# Designing a nanobody against an IraD/Gp25-like protein

How can a binder hold a surface that mixes charged and oily side chains with a strand's backbone? Charges need partners to offset the water they lose, while nonpolar groups need a close fit. That is the problem posed by this IraD/Gp25-like domain-containing protein from Pseudomonadota. Every structure and binding effect described here is computed, not measured.

Target sequence: MVEDQEDIRQSLQILFSTAPGERVMRPDYGCDLNSIMFENLGEDLLADIERKITESILRYETRVVLNSLQVTQSPGTPSQLVVSVSYRVRGSDMTGKLDALLDIGDGQGVGFL

Starting nanobody: QVQLQESGGGLVQAGGSLRLSCTTSGLTSYINYVSWFRQAPGEEREFVGAIERSTGYADYADSVKGRFTISRDNAKNTFYLQMNSLKTEDTAVYYCAAVARDPYNPYTLLFYWGQGTQVTVSS

The two are predicted to dock like this:
Amino acid sequence: MVEDQEDIRQSLQILFSTAPGERVMRPDYGCDLNSIMFENLGEDLLADIERKITESILRYETRVVLNSLQVTQSPGTPSQLVVSVSYRVRGSDMTGKLDALLDIGDGQGVGFL
Amino acid sequence: QVQLQESGGGLVQAGGSLRLSCTTSGLTSYINYVSWFRQAPGEEREFVGAIERSTGYADYADSVKGRFTISRDNAKNTFYLQMNSLKTEDTAVYYCAAVARDPYNPYTLLFYWGQGTQVTVSS
Repeated sequence: MVEDQEDIRQSLQILFSTAPGERVMRPDYGCDLNSIMFENLGEDLLADIERKITESILRYETRVVLNSLQVTQSPGTPSQLVVSVSYRVRGSDMTGKLDALLDIGDGQGVGFL
Repeated sequence: QVQLQESGGGLVQAGGSLRLSCTTSGLTSYINYVSWFRQAPGEEREFVGAIERSTGYADYADSVKGRFTISRDNAKNTFYLQMNSLKTEDTAVYYCAAVARDPYNPYTLLFYWGQGTQVTVSS
């Protein structure tokens, strides 16, 4: 149970850090965040990020039942977003949470830290 | 809060058609999009497709493109999965899920799931 939670957490971290096309056997696997690296931060950008993260999780991490996703701008670091995912493990009462920082504004590409 | 109820499942011959409905209630104006999934016994959940509530734009898994169509009727708060040219491998429990904005926390998305409806395709 605890091992399953940690395995799921690591799987989500891998999913977030994988761009589509990076895995030879699963070219559609990943979270396509590179397409947003040139957009201005605003409501449209946040909505795109939310949708891409949501679609990735719903498609590729089927061991979880998503409860919530929150994306907020970091107040001291305008190029960073705080991404919080809350979920329940399918078939149990166990819940999990992943908090991650998404860097969007440095010209190096979008990536989780 | 949003509630979802699937309906329209049943037994159908291969090559046939079925239309599933996902009826939503509660704070339905906050739904951003609805996704359809399916799960056969002993298999992992598979994405089928999704539709944006406001635009009607739909996206599909490769396994169902050209055979399945997702639509919505905003006046009835209902989303549809039209399944044509059904194959035995389409046999599964079909679920809808809604992704909605939390009206009390604009930075939060909430996820709601239906109970599922069985589709059985016989040869």

Numbering is sequential along each chain, not by an antibody scheme. Each step mutates the nanobody and compares it with the reference, the best design so far.

## Step 1

Problem: What does Arg101His, in CDR3, do to the starting design?

Solution: Predicted affinity falls sharply. Arg101 forms a salt bridge with target Glu50, whereas the variant has no reliable pose. Histidine, shorter and mostly neutral, is probably a poor stand-in.

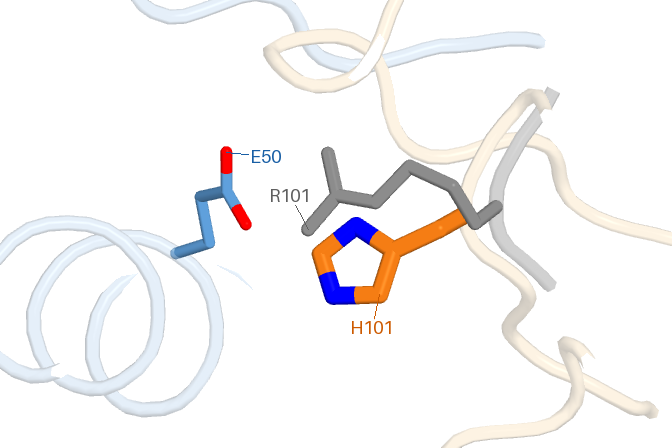
Arg101His near target Glu50, with the old side chain gray, the new one orange and target residues blue. The close-ups each come from a single predicted structure, whose polar contacts are dashed; the description keeps to bonds found in a majority of the models.

## Step 2

Problem: How do Arg101Ser and Leu109Ala, both in CDR3, fare together?

Solution: The pair is computed to be highly unfavorable, and cannot be placed with confidence. It removes the charge that pairs with target Glu50 and trims a leucine lying against target Glu50 and Leu69. Either loss could be responsible.

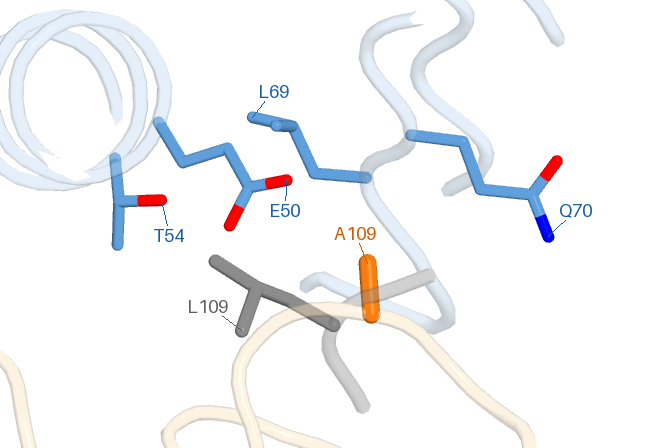
Leu109Ala with target Glu50, Thr54, Leu69 and Gln70.

## Step 3

Problem: What follows from Tyr33Arg in CDR1?

Solution: The modelled interaction gets stronger, and this becomes the reference. Tyrosine only grazes target Arg51 and Thr54. Arginine forms a salt bridge with target Glu50 and rests against target Arg51, so the new pairing seems to outweigh the nearby like charge. The wider interface shifts too: binder Val99 and Phe111 meet target Glu50, while binder Phe47 and Asp59 lose target Arg59.

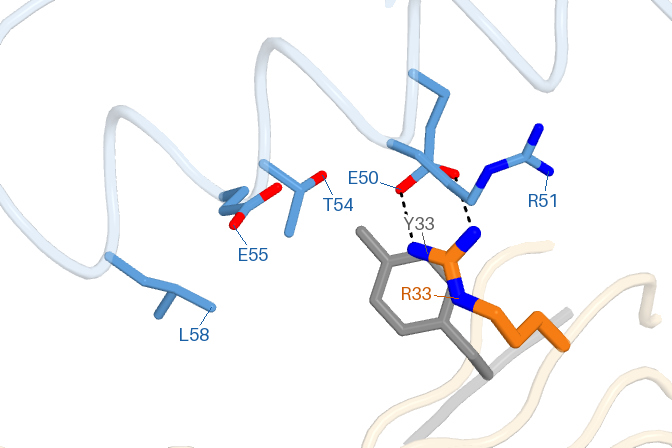
Tyr33Arg with target Glu50, Arg51, Thr54 and Glu55.

## Step 4

Problem: With Arg33 in place, what does Arg101Ile do?

Solution: It is predicted to diminish binding greatly, leaving no dependable pose. Arg101 now merely brushes target Glu43, so direct contacts do not explain this. It may support the loop's shape or offset nearby negative charge.

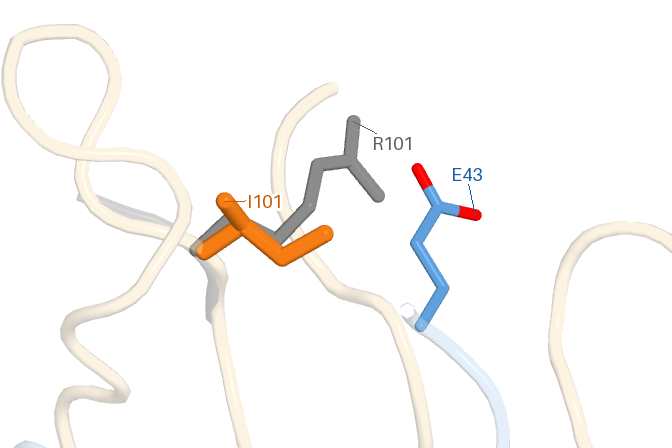
Arg101Ile near target Glu43.

## Step 5

Problem: What happens with Tyr107Phe and Phe111Leu in CDR3?

Solution: The modelled interaction gets much weaker, with no convincing pose. In the reference, Tyr107 lies against target Leu41, and Phe111 covers target Glu50 and Leu66 through Leu69. Both also make backbone hydrogen bonds to the target strand. Losing a hydroxyl or a ring might upset this arrangement, but neither mutation is isolated.

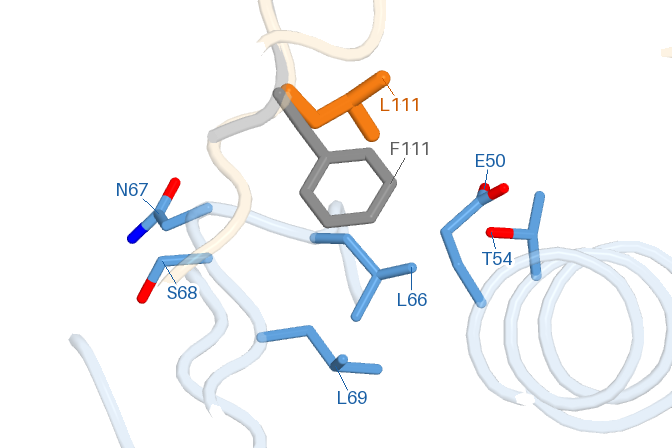
Phe111Leu, laid onto the reference pose, with target Glu50 and Leu66 through Leu69.

## Step 6

Problem: What is the effect of Thr108Phe with Phe111Arg?

Solution: Predicted affinity drops steeply, and the pose is uncertain. Phe108 cannot keep threonine's side-chain hydrogen bonding, here to target Gln70, and Arg111 brings charge to a partly nonpolar patch. Both are plausible costs.

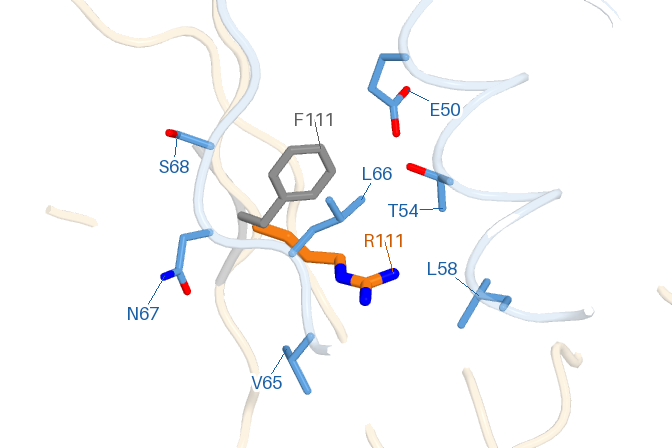
Phe111Arg, laid onto the reference pose, with target Glu50, Thr54, Leu66 and Asn67.

## Step 7

Problem: How does Tyr107Leu fare alone?

Solution: It is computed to be strongly unfavorable. Leucine keeps the backbone hydrogen bond with target Val71 but loses tyrosine's contact with target Leu41. That small difference does not account for so large an effect.

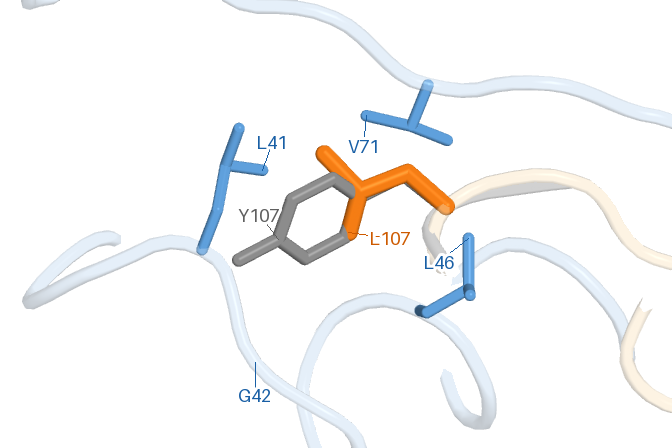
Tyr107Leu with target Leu41, Gly42, Leu46 and Val71.

## Step 8

Problem: What if Arg33Asp accompanies Tyr107Leu?

Solution: The combination is predicted to diminish binding severely, and no trustworthy pose emerges. Aspartate puts a negative charge where arginine pairs with target Glu50, which could cause repulsion. However, Leu107 is damaging by itself, so aspartate's share is unknown.

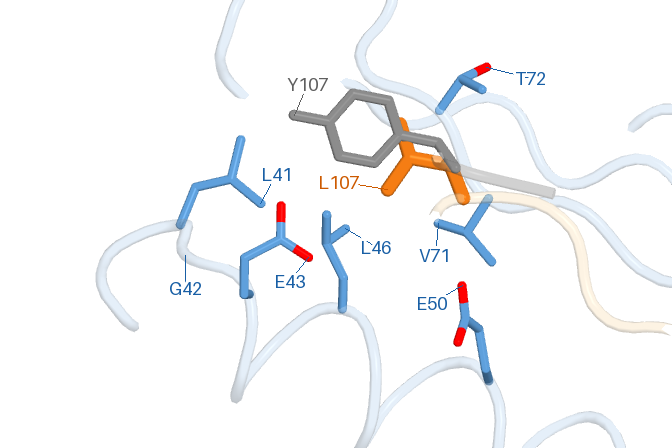
Tyr107Leu with target Leu41, Leu46, Val71 and Thr72.

## Step 9

Problem: What do Asn105Gln and Phe111Tyr do in CDR3?

Solution: Predicted affinity is about unchanged, and the reference stays. Either amide at 105 hardly reaches target Gln70. Tyr111 keeps the strand contacts and trades packing against target Glu50 for a hydrogen bond to target Thr54, perhaps an even exchange.

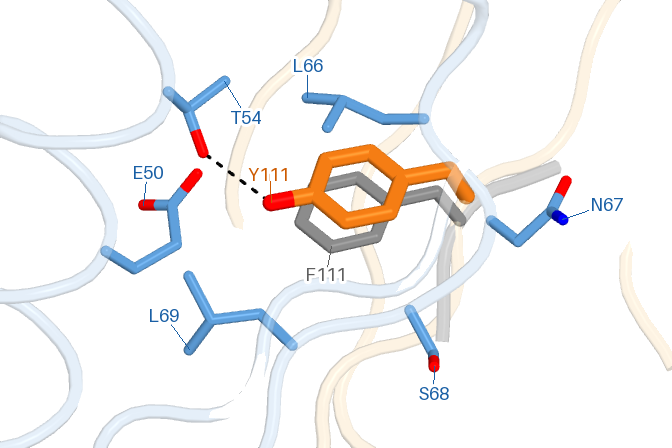
Phe111Tyr with target Glu50, Thr54 and Leu66 through Leu69.

## Step 10

Problem: What comes of Tyr107Met?

Solution: The mutation is computed to be roughly neutral and is not kept. Flexible methionine retains the contact with target Leu41 and the backbone bond to Val71, and also nestles against target Gly42, Leu46 and Val71. Extra packing here brings no evident benefit.

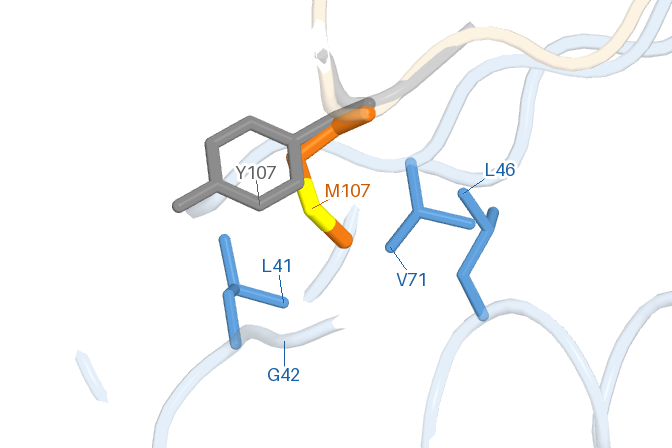
Tyr107Met with target Leu41, Gly42, Leu46 and Val71.

## Step 11

Problem: How does Tyr107Glu compare with the reference?

Solution: The modelled interaction holds about steady, so the reference stands. Glutamate gives up target Leu41 and the Val71 backbone bond, leaning on target Thr72 instead. Binder Arg33 switches from target Glu50 to Glu55, and binder Arg45 and Phe47 regain packing. These shifts may cancel out.

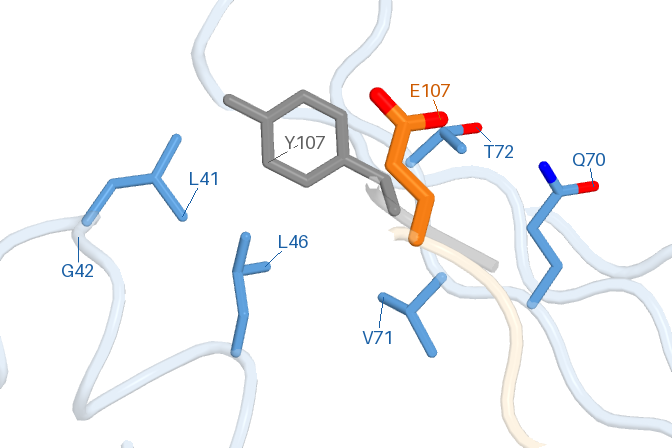
Tyr107Glu with target Leu41, Gln70, Val71 and Thr72.

## Step 12

Problem: What does Glu52Tyr do in CDR2?

Solution: Predicted affinity falls. Glu52 forms a salt bridge with target Arg51, which tyrosine scarcely contacts. The lost charge pairing is the likely cause.

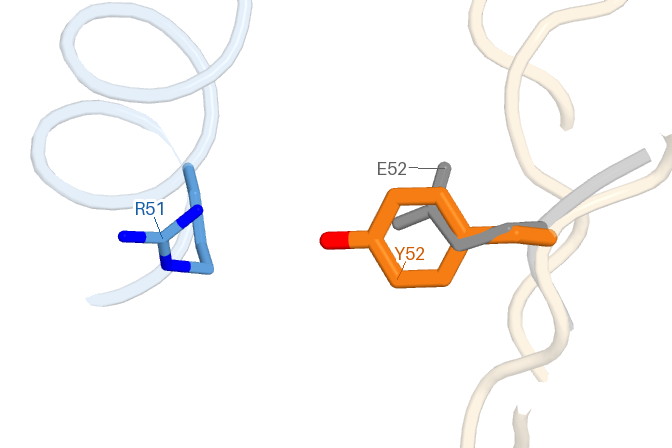
Glu52Tyr near target Arg51.

## Step 13

Problem: What is the result of Tyr107Ser?

Solution: It is predicted to boost binding and becomes the reference. Serine leaves target Leu41, keeps the backbone bond to target Val71 and adds a hydrogen bond to target Gln70. A small polar group seems to suit this strand position. Elsewhere, binder Arg101 replaces Arg33 as the partner of target Glu50, and binder Arg45 bonds to the backbone of target Leu58.

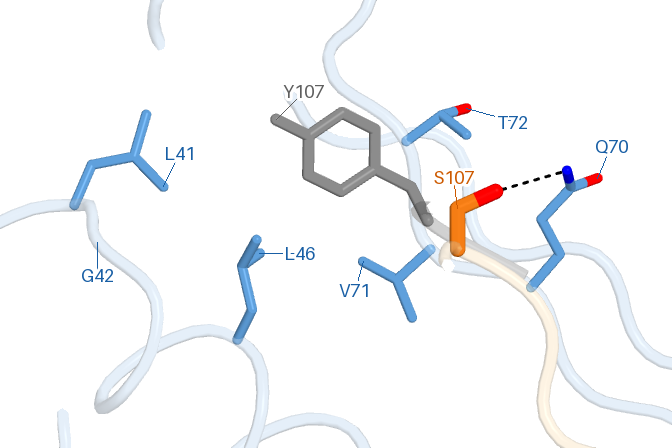
Tyr107Ser with target Leu41, Gln70, Val71 and Thr72.

## Step 14

Problem: With Ser107 in place, how do Leu109Val and Phe111Ile fare?

Solution: The pair is computed to be favorable and is carried forward. Val109 keeps leucine's contacts with target Glu50 and Leu69. Ile111 still covers target Leu66 through Ser68 but releases Thr54 and Leu69, and both backbone bonds persist. Binder Val99 now meets target Thr54, and Arg33 regains target Glu50, although binder Asp62 nears the like-charged target Asp28.

Beta-branched residues favor strand geometry, which may help, but neither mutation can be credited alone.

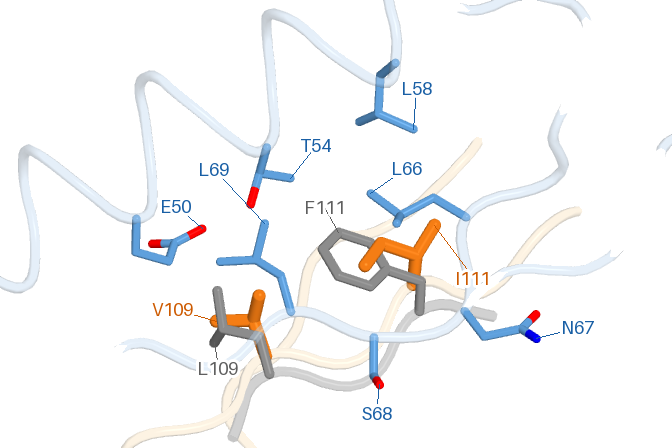
Leu109Val and Phe111Ile with target Glu50, Thr54 and Leu66 through Leu69.

## Step 15

Problem: What happens with Val109Ala?

Solution: The modelled interaction gets far weaker. Alanine retains the contact with target Glu50 and the backbone bond to target Leu69, but no longer packs against that leucine. A methyl group is probably too small here. Around target Arg51, binder Glu52 gains a salt bridge while Arg33 brings like charge close.

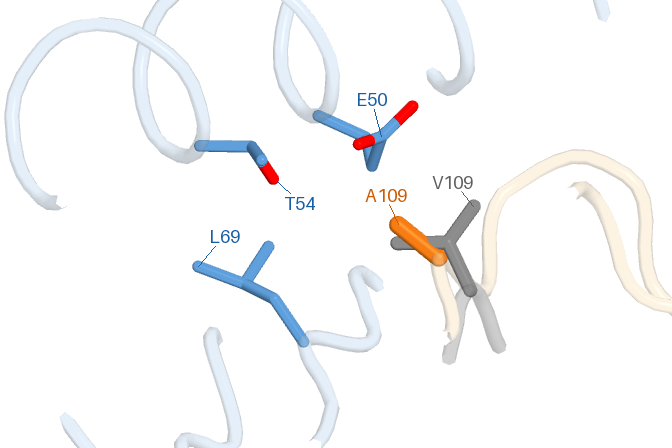
Val109Ala with target Glu50, Thr54 and Leu69.

## Step 16

Problem: What do Arg33Asp and Ser107Leu do together?

Solution: Predicted affinity falls a long way, and the pose cannot be trusted. The mutations remove Arg33's salt bridges with target Glu50 and Glu55, along with the serine that bonds to target Gln70. Their separate costs are unresolved.

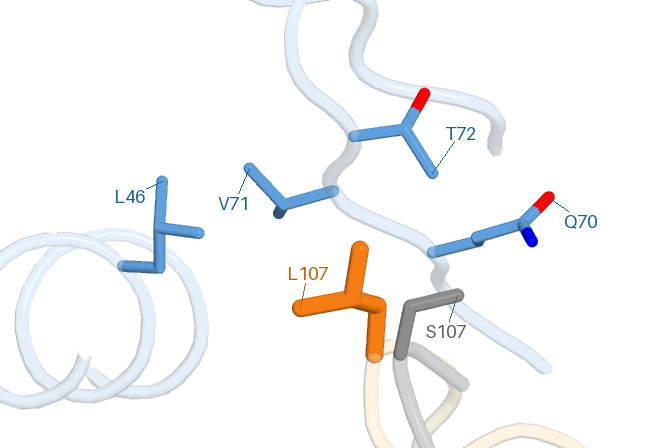
Ser107Leu, laid onto the reference pose, with target Leu46, Gln70, Val71 and Thr72.

## What this target wants

The best design comes from step 14 and carries Tyr33Arg, Tyr107Ser, Leu109Val and Phe111Ile. Its predicted binding is much stronger than the starting design's, with moderate confidence in the modelled interface.

Final nanobody: QVQLQESGGGLVQAGGSLRLSCTTSGLTSYINRVSWFRQAPGEEREFVGAIERSTGYADYADSVKGRFTISRDNAKNTFYLQMNSLKTEDTAVYYCAAVARDPYNPSTVLIYWGQGTQVTVSS

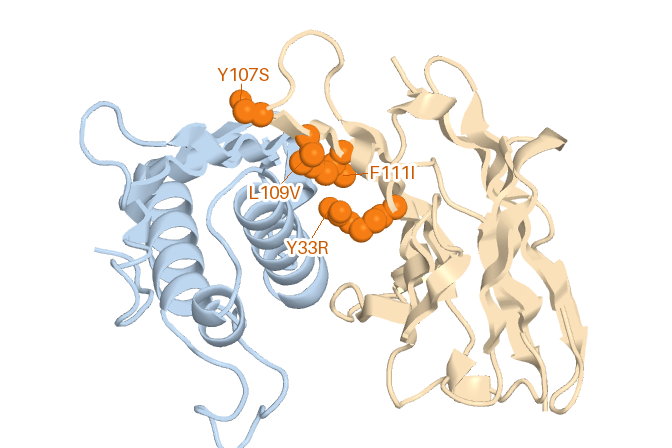
The final complex, with the target pale blue, the binder pale orange and the mutated side chains as orange spheres.

The predictions favor a CDR3 that runs along the target strand, with binder positions 107, 109 and 111 making backbone bonds to target Val71, Leu69 and Asn67. Small polar side chains at 107 and 108 engage target Gln70. Valine at 109 and isoleucine at 111 supply nonpolar packing as a pair.

At the target helix, they favor complementary charges: binder Arg33 for target Glu50 and Glu55, and binder Glu52 near target Arg51, although that last bridge is absent from the final model. Binder Arg101 is also worth keeping, even when it makes little contact. Binder Phe37, Glu44, Arg45, Phe47, Asp59 and Trp113 cover target Leu58, Arg59, Thr62, Val64 and Val65, but are untested by mutation.

The predictions argue against leucine at binder position 107, alanine at 109, tyrosine at 52, and histidine or isoleucine at 101. Asp33, Ser101, Phe107, Phe108, Leu111 and Arg111 appear only in unfavorable pairs, so the case against each is less certain.